# Side-chain replacements in a minibinder against a DUF2007 protein

A tyrosine on a strand of the target, a DUF2007 domain-containing protein from Bacteroidota, lay at the heart of the binding site, among hydrophobic residues from that strand and nearby helices. The 83-residue minibinder covered this surface with its second helix, while its first helix mainly met adjoining loops. All structures and binding effects described here were computed, and none was measured.

Target sequence: MHHKLLYIAATPIEADLIASFLESQSIRTTLEHYQMASVLPVGGDLSIKILVHEAQWERAFELLKTYVQQEKEDN

Starting binder sequence: SNNGGPLTPGERSALQPEAKAIITSYINIKIALKIKQKEARDLEAAGADPKKIKEVKDLVLVLQITIDIIERLAKKMIRRLNQ

The two are predicted to dock like this:
């Protein structure tokens, strides 16, 4: 199984928001809790990695870009 | 939601840990972005394995989109905290 990092959430609420959006667009997500810091911390102690299968990664990334662009059009 | 008035002390107390976590993550991700952008440039200059270069560039994209989404969410949270 080849899962690839798509997004880094700071809180479970943020993770659920992003994962729910992707799942609503038929992108299956896997959440991994970050327990140990790497060379540089990314997120805090509560960092949650959102992973998707590599076959869906590009489509999932485009969906996140669309999500951001919809908010920019409102502003 | 409330009638648009200021947050109560209890409501502010519930939002502060989440806001702190998001701000900390935002700062760390911006630092990681600069480091990974430099790493990508160094790997290209060294003629490194193209697969390694792509891995680092894809991570740069992840960090960039994460920053964009955090900034959107932070604007909404700041508005709620300032009411």
């Amino acid at each position: 199984m080849h899962h690839k990092l798509l997004y880094i959430a700071a809180t479970p609420i943020e993770a659920d928001l992003i994962a729910s959006f992707l799942e609503s667009q038929s992108i299956r997500t896997t959440l991994e809790h970050y327990q140990m810091a790497s060379v540089l911390p990314v997120g805090g102690d509560l960092s949650i990695k959102i992973l998707v299968h590599e076959a869906q990664w590009e489509r999932a990334f485009e969906l996140l870009k669309t999500y951001v662009q919809q908010e920019k059009e409102d502003n | 939601s409330n009638n648009g008035g200021p947050l109560t002390p209890g409501e502010r107390s519930a939002l502060q840990p989440e806001a702190k976590a998001i701000i900390t993550s935002y700062i760390n991700i911006k630092i990681a972005l600069k480091i990974k952008q430099k790493e990508a440039r160094d790997l290209e200059a060294a003629g490194a394995d193209p697969k390694k270069i792509k891995e680092v560039k894809d991570l740069v994209l992840v960090l960039q989109i994460t920053i964009d989404i955090i900034e959107r969410l932070a604007k909404k949270m700041i508005r709620r905290l300032n009411q």

Each design was made from, and compared with, the best one so far, termed the reference. Replacements always refer to the binder.

## The target strand and its neighboring loops

Thr66→Leu/Ile69→Val, in helix 2, was predicted to be strongly deleterious. In the starting binder, Thr66 lay against target Tyr7 and Ile8, and Ile69 reached target Tyr7, Ile18, Leu64 and Val68. The variant could not be placed reliably on the target. Crowding at position 66 and lost packing at position 69 were both plausible causes, but their effects could not be separated.

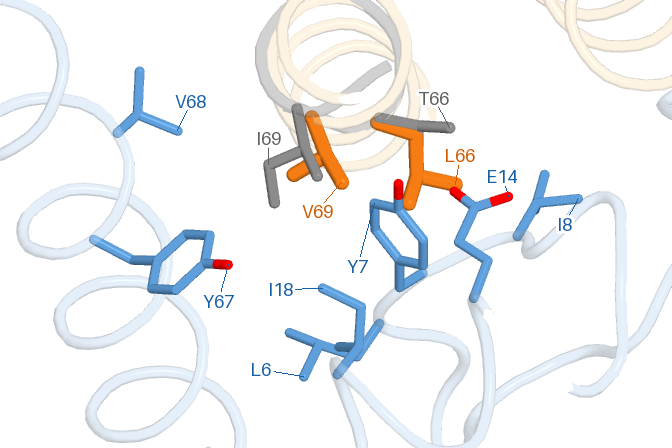
Thr66→Leu/Ile69→Val laid onto the reference pose near target Tyr7, Ile8, Ile18 and Val68, with old side chains gray, new ones orange and target residues blue. Here and below, any dashes link polar atoms that lie close in one sampled model; only those that persist from model to model count as bonds in the text.

Ile29→Leu, in helix 1, made the design much more likely to bind, by the model, and was carried forward. The side chain exchanged a contact with target loop residue Val42 for one with Ile8 on the strand. Binder Val62 also gained target Ile8, and binder Ile70 met target Glu14. Moving the branch point one carbon outward may have let an equally large hydrophobic group fit the strand better.

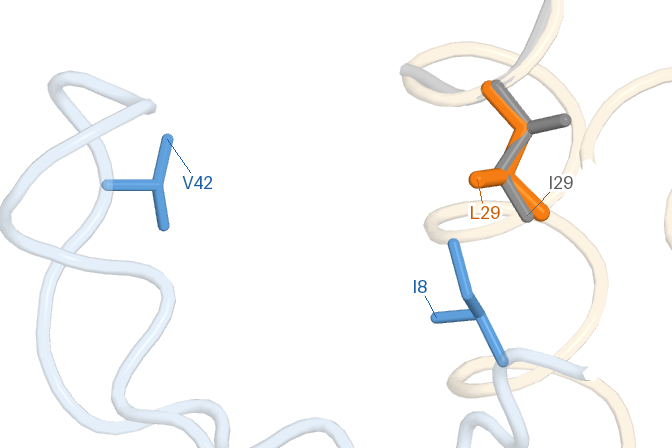
Ile29→Leu with target Ile8 and Val42.

For Ser25→Tyr/Thr66→Phe, the predicted effect was strongly negative. In the reference, Ser25 of helix 1 touched target Ala10, while binder Thr66 combined its packing with a hydrogen bond to the backbone of target Ile8. No dependable pose emerged for the variant. A phenylalanine side chain cannot make that bond, and either ring may have been too bulky.

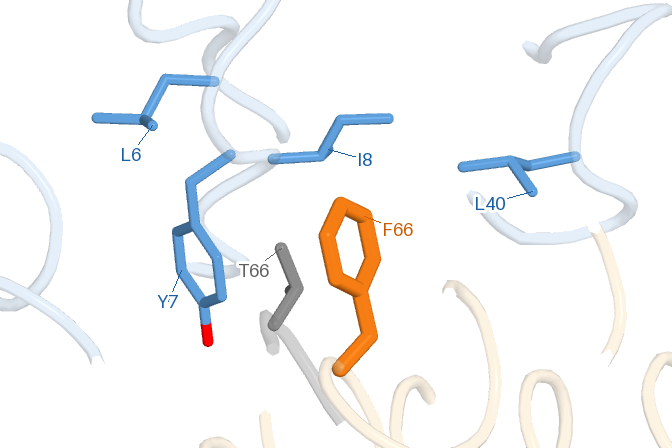
Thr66→Phe with target Leu6, Tyr7, Ile8 and Leu40.

Ser25→Met alone was computed to be highly unfavorable. Methionine kept the contact with target Ala10 and reached Val42, but the binder shifted. Its Glu18 lost a hydrogen bond to target Thr11 and its packing against Thr11 and Ile13. New contacts, including a salt bridge from binder Lys54 to target Glu58, did not compensate. The longer side chain probably displaced helix 1.

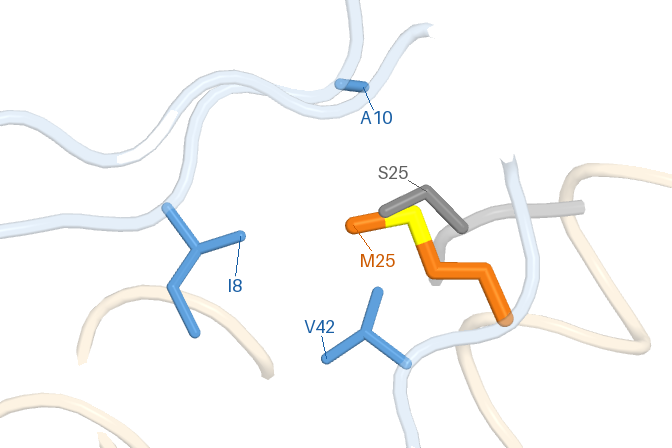
Ser25→Met with target Ile8, Ala10 and Val42.

## The aromatic patch and the Ala10 loop of the target

Leu61→Met, in helix 2, was predicted to be neutral and was not retained. Leucine rested on target Phe61, whereas methionine touched both Phe61 and Trp57. The salt bridge to target Glu71 also passed from binder Lys76 to Arg72. Either hydrophobic side chain appeared to suit these aromatic rings.

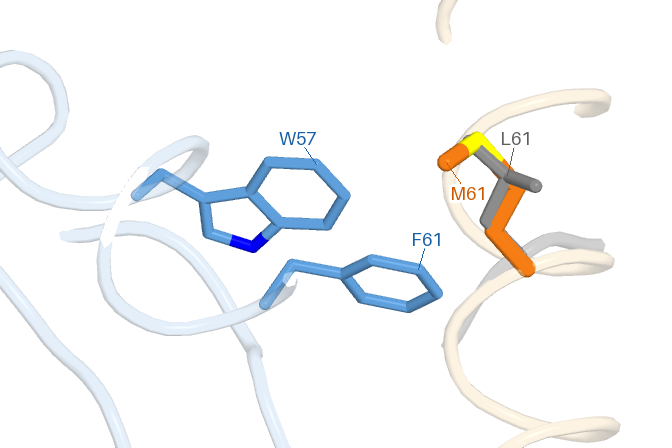
Leu61→Met with target Trp57 and Phe61.

With Ser25→Ala, the design was about as likely to bind as the reference, by the model, and serine was kept. Alanine only grazed target Ala10, against which serine had packed, and binder Val62 gained a contact with target Tyr7. The serine hydroxyl therefore seemed dispensable.

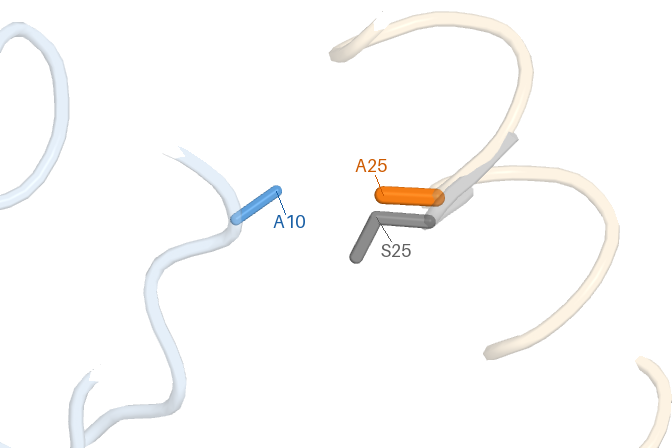
Ser25→Ala beside target Ala10.

The predicted effect of Leu61→Glu was strongly negative. Leucine had covered target Phe61, but the glutamate variant had no well-defined placement. Since methionine was tolerated here, the likely cause was the cost of drawing a carboxylate out of water and onto a nonpolar surface.

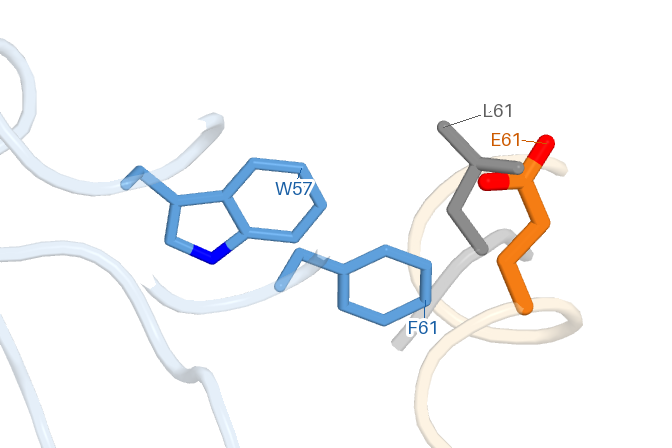
Leu61→Glu with target Trp57 and Phe61.

## The central strand and the flanks of the site

Val62→Leu/Thr66→Val was computed to be very unfavorable. Binder Val62 had fitted against target Leu5, Leu6 and Ile8, one helical turn from binder Thr66. The variant's pose was too uncertain for contacts to be assigned. Valine resembles threonine in shape but lacks the hydroxyl needed to bond to the backbone of target Ile8, and leucine added bulk at position 62. Either change could have been responsible.

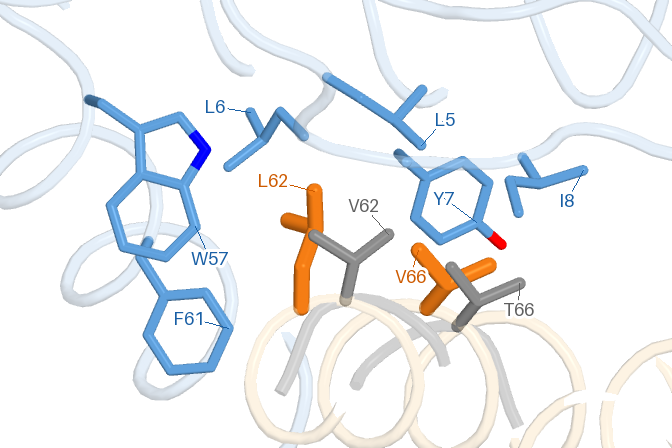
Val62→Leu/Thr66→Val laid onto the reference pose, with target Leu5, Leu6, Tyr7 and Ile8.

Glu18→Ser, in helix 1, left the design far less likely to bind, by the model. Glutamate had hydrogen-bonded to target Thr11 and lain against Thr11 and Ile13, both of which serine scarcely reached. Binder Ile69 and Ile70 also lost contact with target Tyr67 and Glu14, respectively. Although polar, serine was apparently too short to secure this flank.

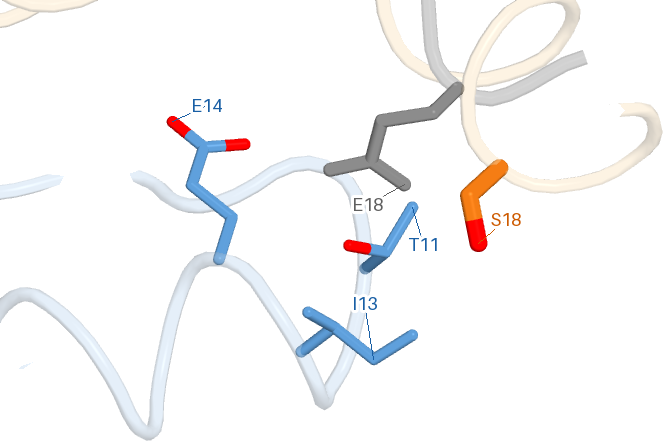
Glu18→Ser with target Thr11, Ile13 and Glu14.

Ser25→Asn/Arg72→Ile was predicted to be beneficial, and this design became the reference. Asparagine preserved the contact with target Ala10. In helix 2, Arg72 had packed only against target Val68, whereas isoleucine met Tyr67, Val68 and Glu71. Binder Ile69 lost target Ile18, and binder Ile70 lost target Glu14. Broader nonpolar packing along the target helix could explain the gain, although neither replacement was tested alone.

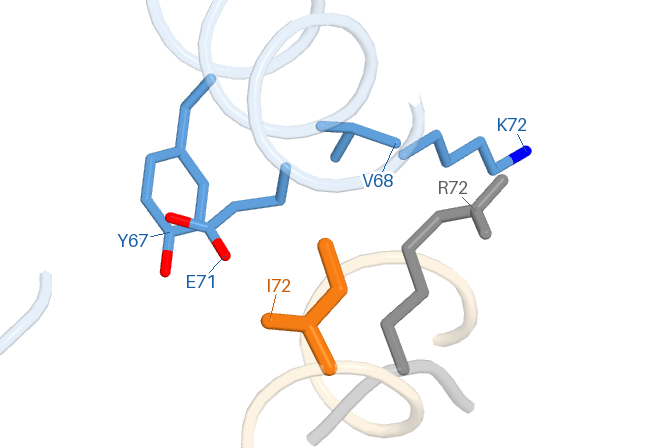
Arg72→Ile with target Tyr67, Val68 and Glu71.

## The rim of the interface

Leu61→Met, repeated on the new reference, had a neutral predicted effect and was set aside. Methionine again added target Trp57 to the existing contact with Phe61. Touching more of the aromatic patch thus brought no evident advantage in either background.

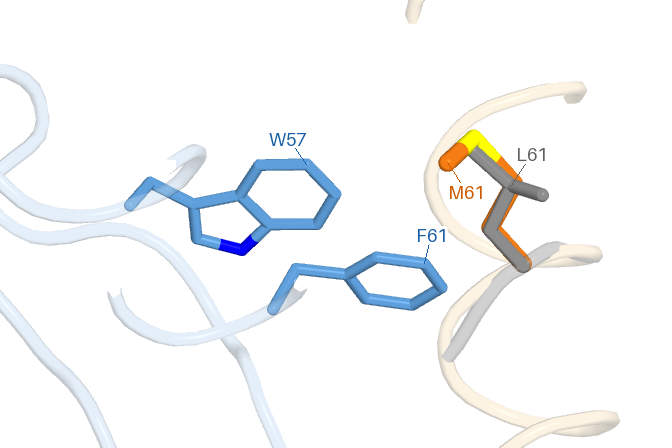
Leu61→Met beside target Trp57 and Phe61.

Ala32→Leu, in helix 1, was computed to be neither favorable nor unfavorable, so alanine stayed. A glancing contact with target Val42 gave way to an equally faint one with Leu40, which binder Asn28 now also touched. The added hydrophobic bulk seemed to find little surface to cover on this loop.

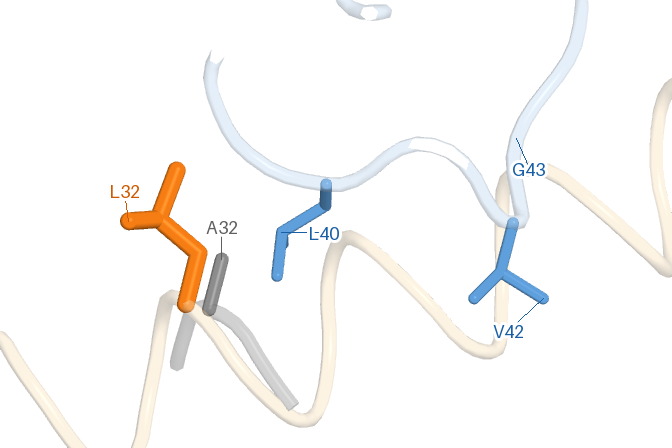
Ala32→Leu with target Leu40, Val42 and Gly43.

Glu18→Leu/Leu59→Pro was predicted to be highly deleterious. Leucine at position 18 still touched target Thr11 but lost the hydrogen bond and the contact with Ile13. Binder Leu59 had only brushed target Leu5, and proline made no consistent contact, while neighboring Asp58 ceased to pack against target Lys4. Proline lacks a backbone amide hydrogen and may have distorted helix 2, so the decline could not be assigned to position 18 alone.

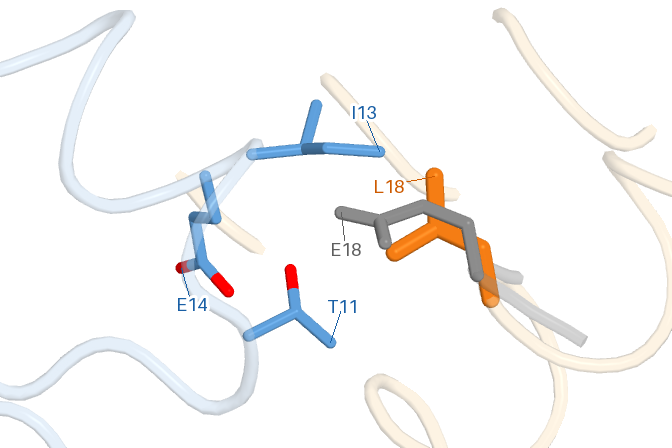
Glu18→Leu with target Thr11, Ile13 and Glu14.

## The middle of binder helix 2

Ile65→Val was predicted to be neutral, leaving the reference unchanged. Valine contacted the same target residues as isoleucine, namely Phe61, Leu64 and Lys65. The extra carbon of isoleucine presumably contributed little against this helix.

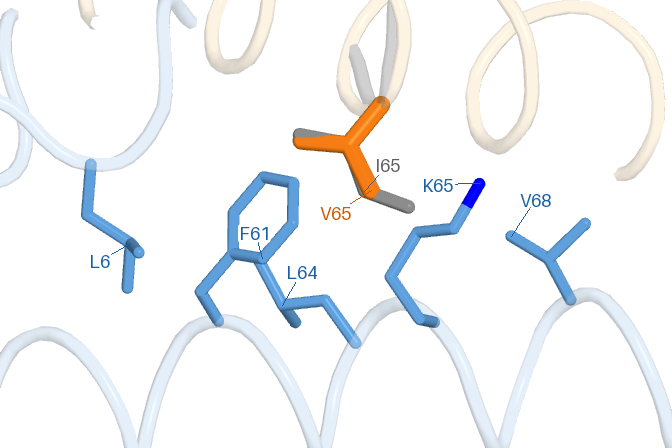
Ile65→Val with target Phe61, Leu64 and Lys65.

With Val62→Tyr, the design was much less likely to bind, by the model. Valine had sat against target Leu5, Leu6 and Ile8, and no credible arrangement of the complex was obtained with tyrosine. Together with the earlier design containing Val62→Leu, this suggested that there was little spare room over the strand.

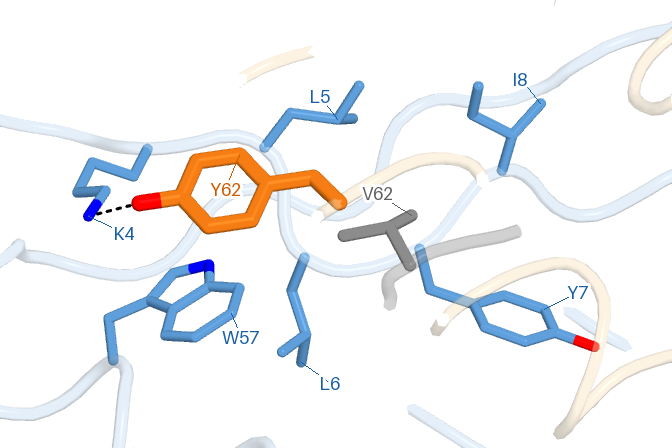
Val62→Tyr with target Leu5, Leu6, Ile8 and Trp57.

The predicted effect of Ile70→His was positive, and the replacement was kept. Isoleucine had made only marginal contact with target Tyr7 and Glu14, whereas histidine hydrogen-bonded to both and packed against the tyrosine. Binder Leu73 gained a contact with target Glu14, while binder Val62 lost target Ile8. An imidazole ring can both donate and accept hydrogen bonds, which probably suited this polar spot beside the hydrophobic center.

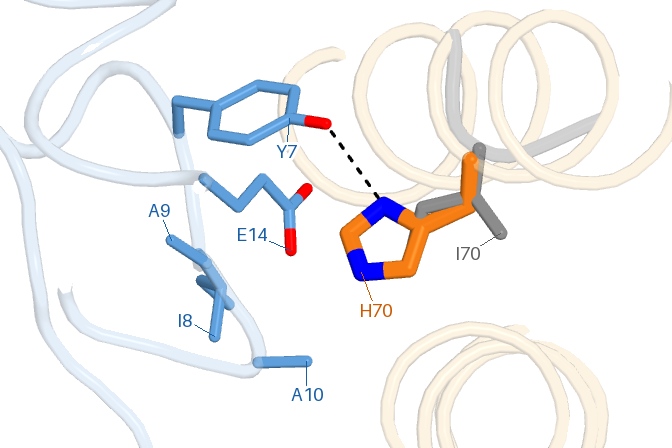
Ile70→His with target Tyr7, Ile8 and Glu14.

## The interface as a whole

The best design carried Ser25→Asn/Ile29→Leu/Ile70→His/Arg72→Ile and was far more likely to bind than the starting binder, by the model.

Its sequence was: SNNGGPLTPGERSALQPEAKAIITNYINLKIALKIKQKEARDLEAAGADPKKIKEVKDLVLVLQITIDIHEILAKKMIRRLNQ

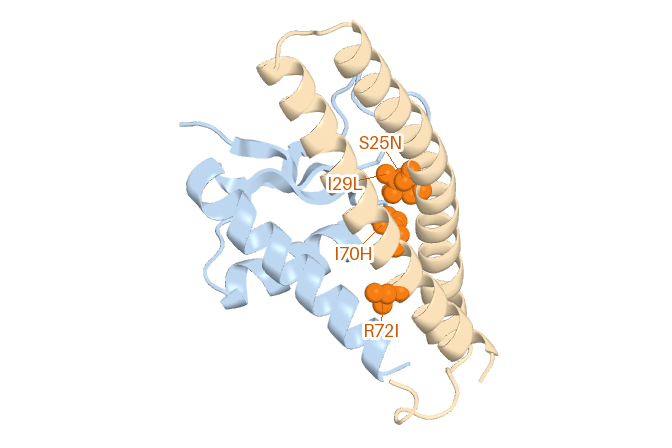
The whole final complex, with the target pale blue, the binder pale orange and the side chains that differ from the start as orange spheres.

The predictions favored a closely fitted hydrophobic face supported by well-placed hydrogen bonds. Over the target strand, this meant leucine at binder position 29, a compact valine at 62 and threonine at 66, whose hydroxyl could bond to the backbone of target Ile8. Against the target helix running from Trp57 to Glu71, it meant nonpolar side chains at binder positions 61, 65, 69 and 72, with methionine tolerated at 61 and valine at 65. The preferences at 66, 69 and 72 were less certain, because these positions changed only in paired replacements.

The favored polar partners were binder Glu18 for target Thr11 and binder His70 for target Tyr7 and Glu14. Salt bridges from binder Asp58 to target Lys4 and from binder Lys76 to target Glu71 bordered the site, although neither binder residue was varied. Binder position 25 accommodated serine, alanine or asparagine. The predictions argued against long or bulky side chains at 25 and 62, a negative charge at 61 and shortening of Glu18, and, on the evidence of paired replacements, against giving up Thr66 or placing proline in helix 2.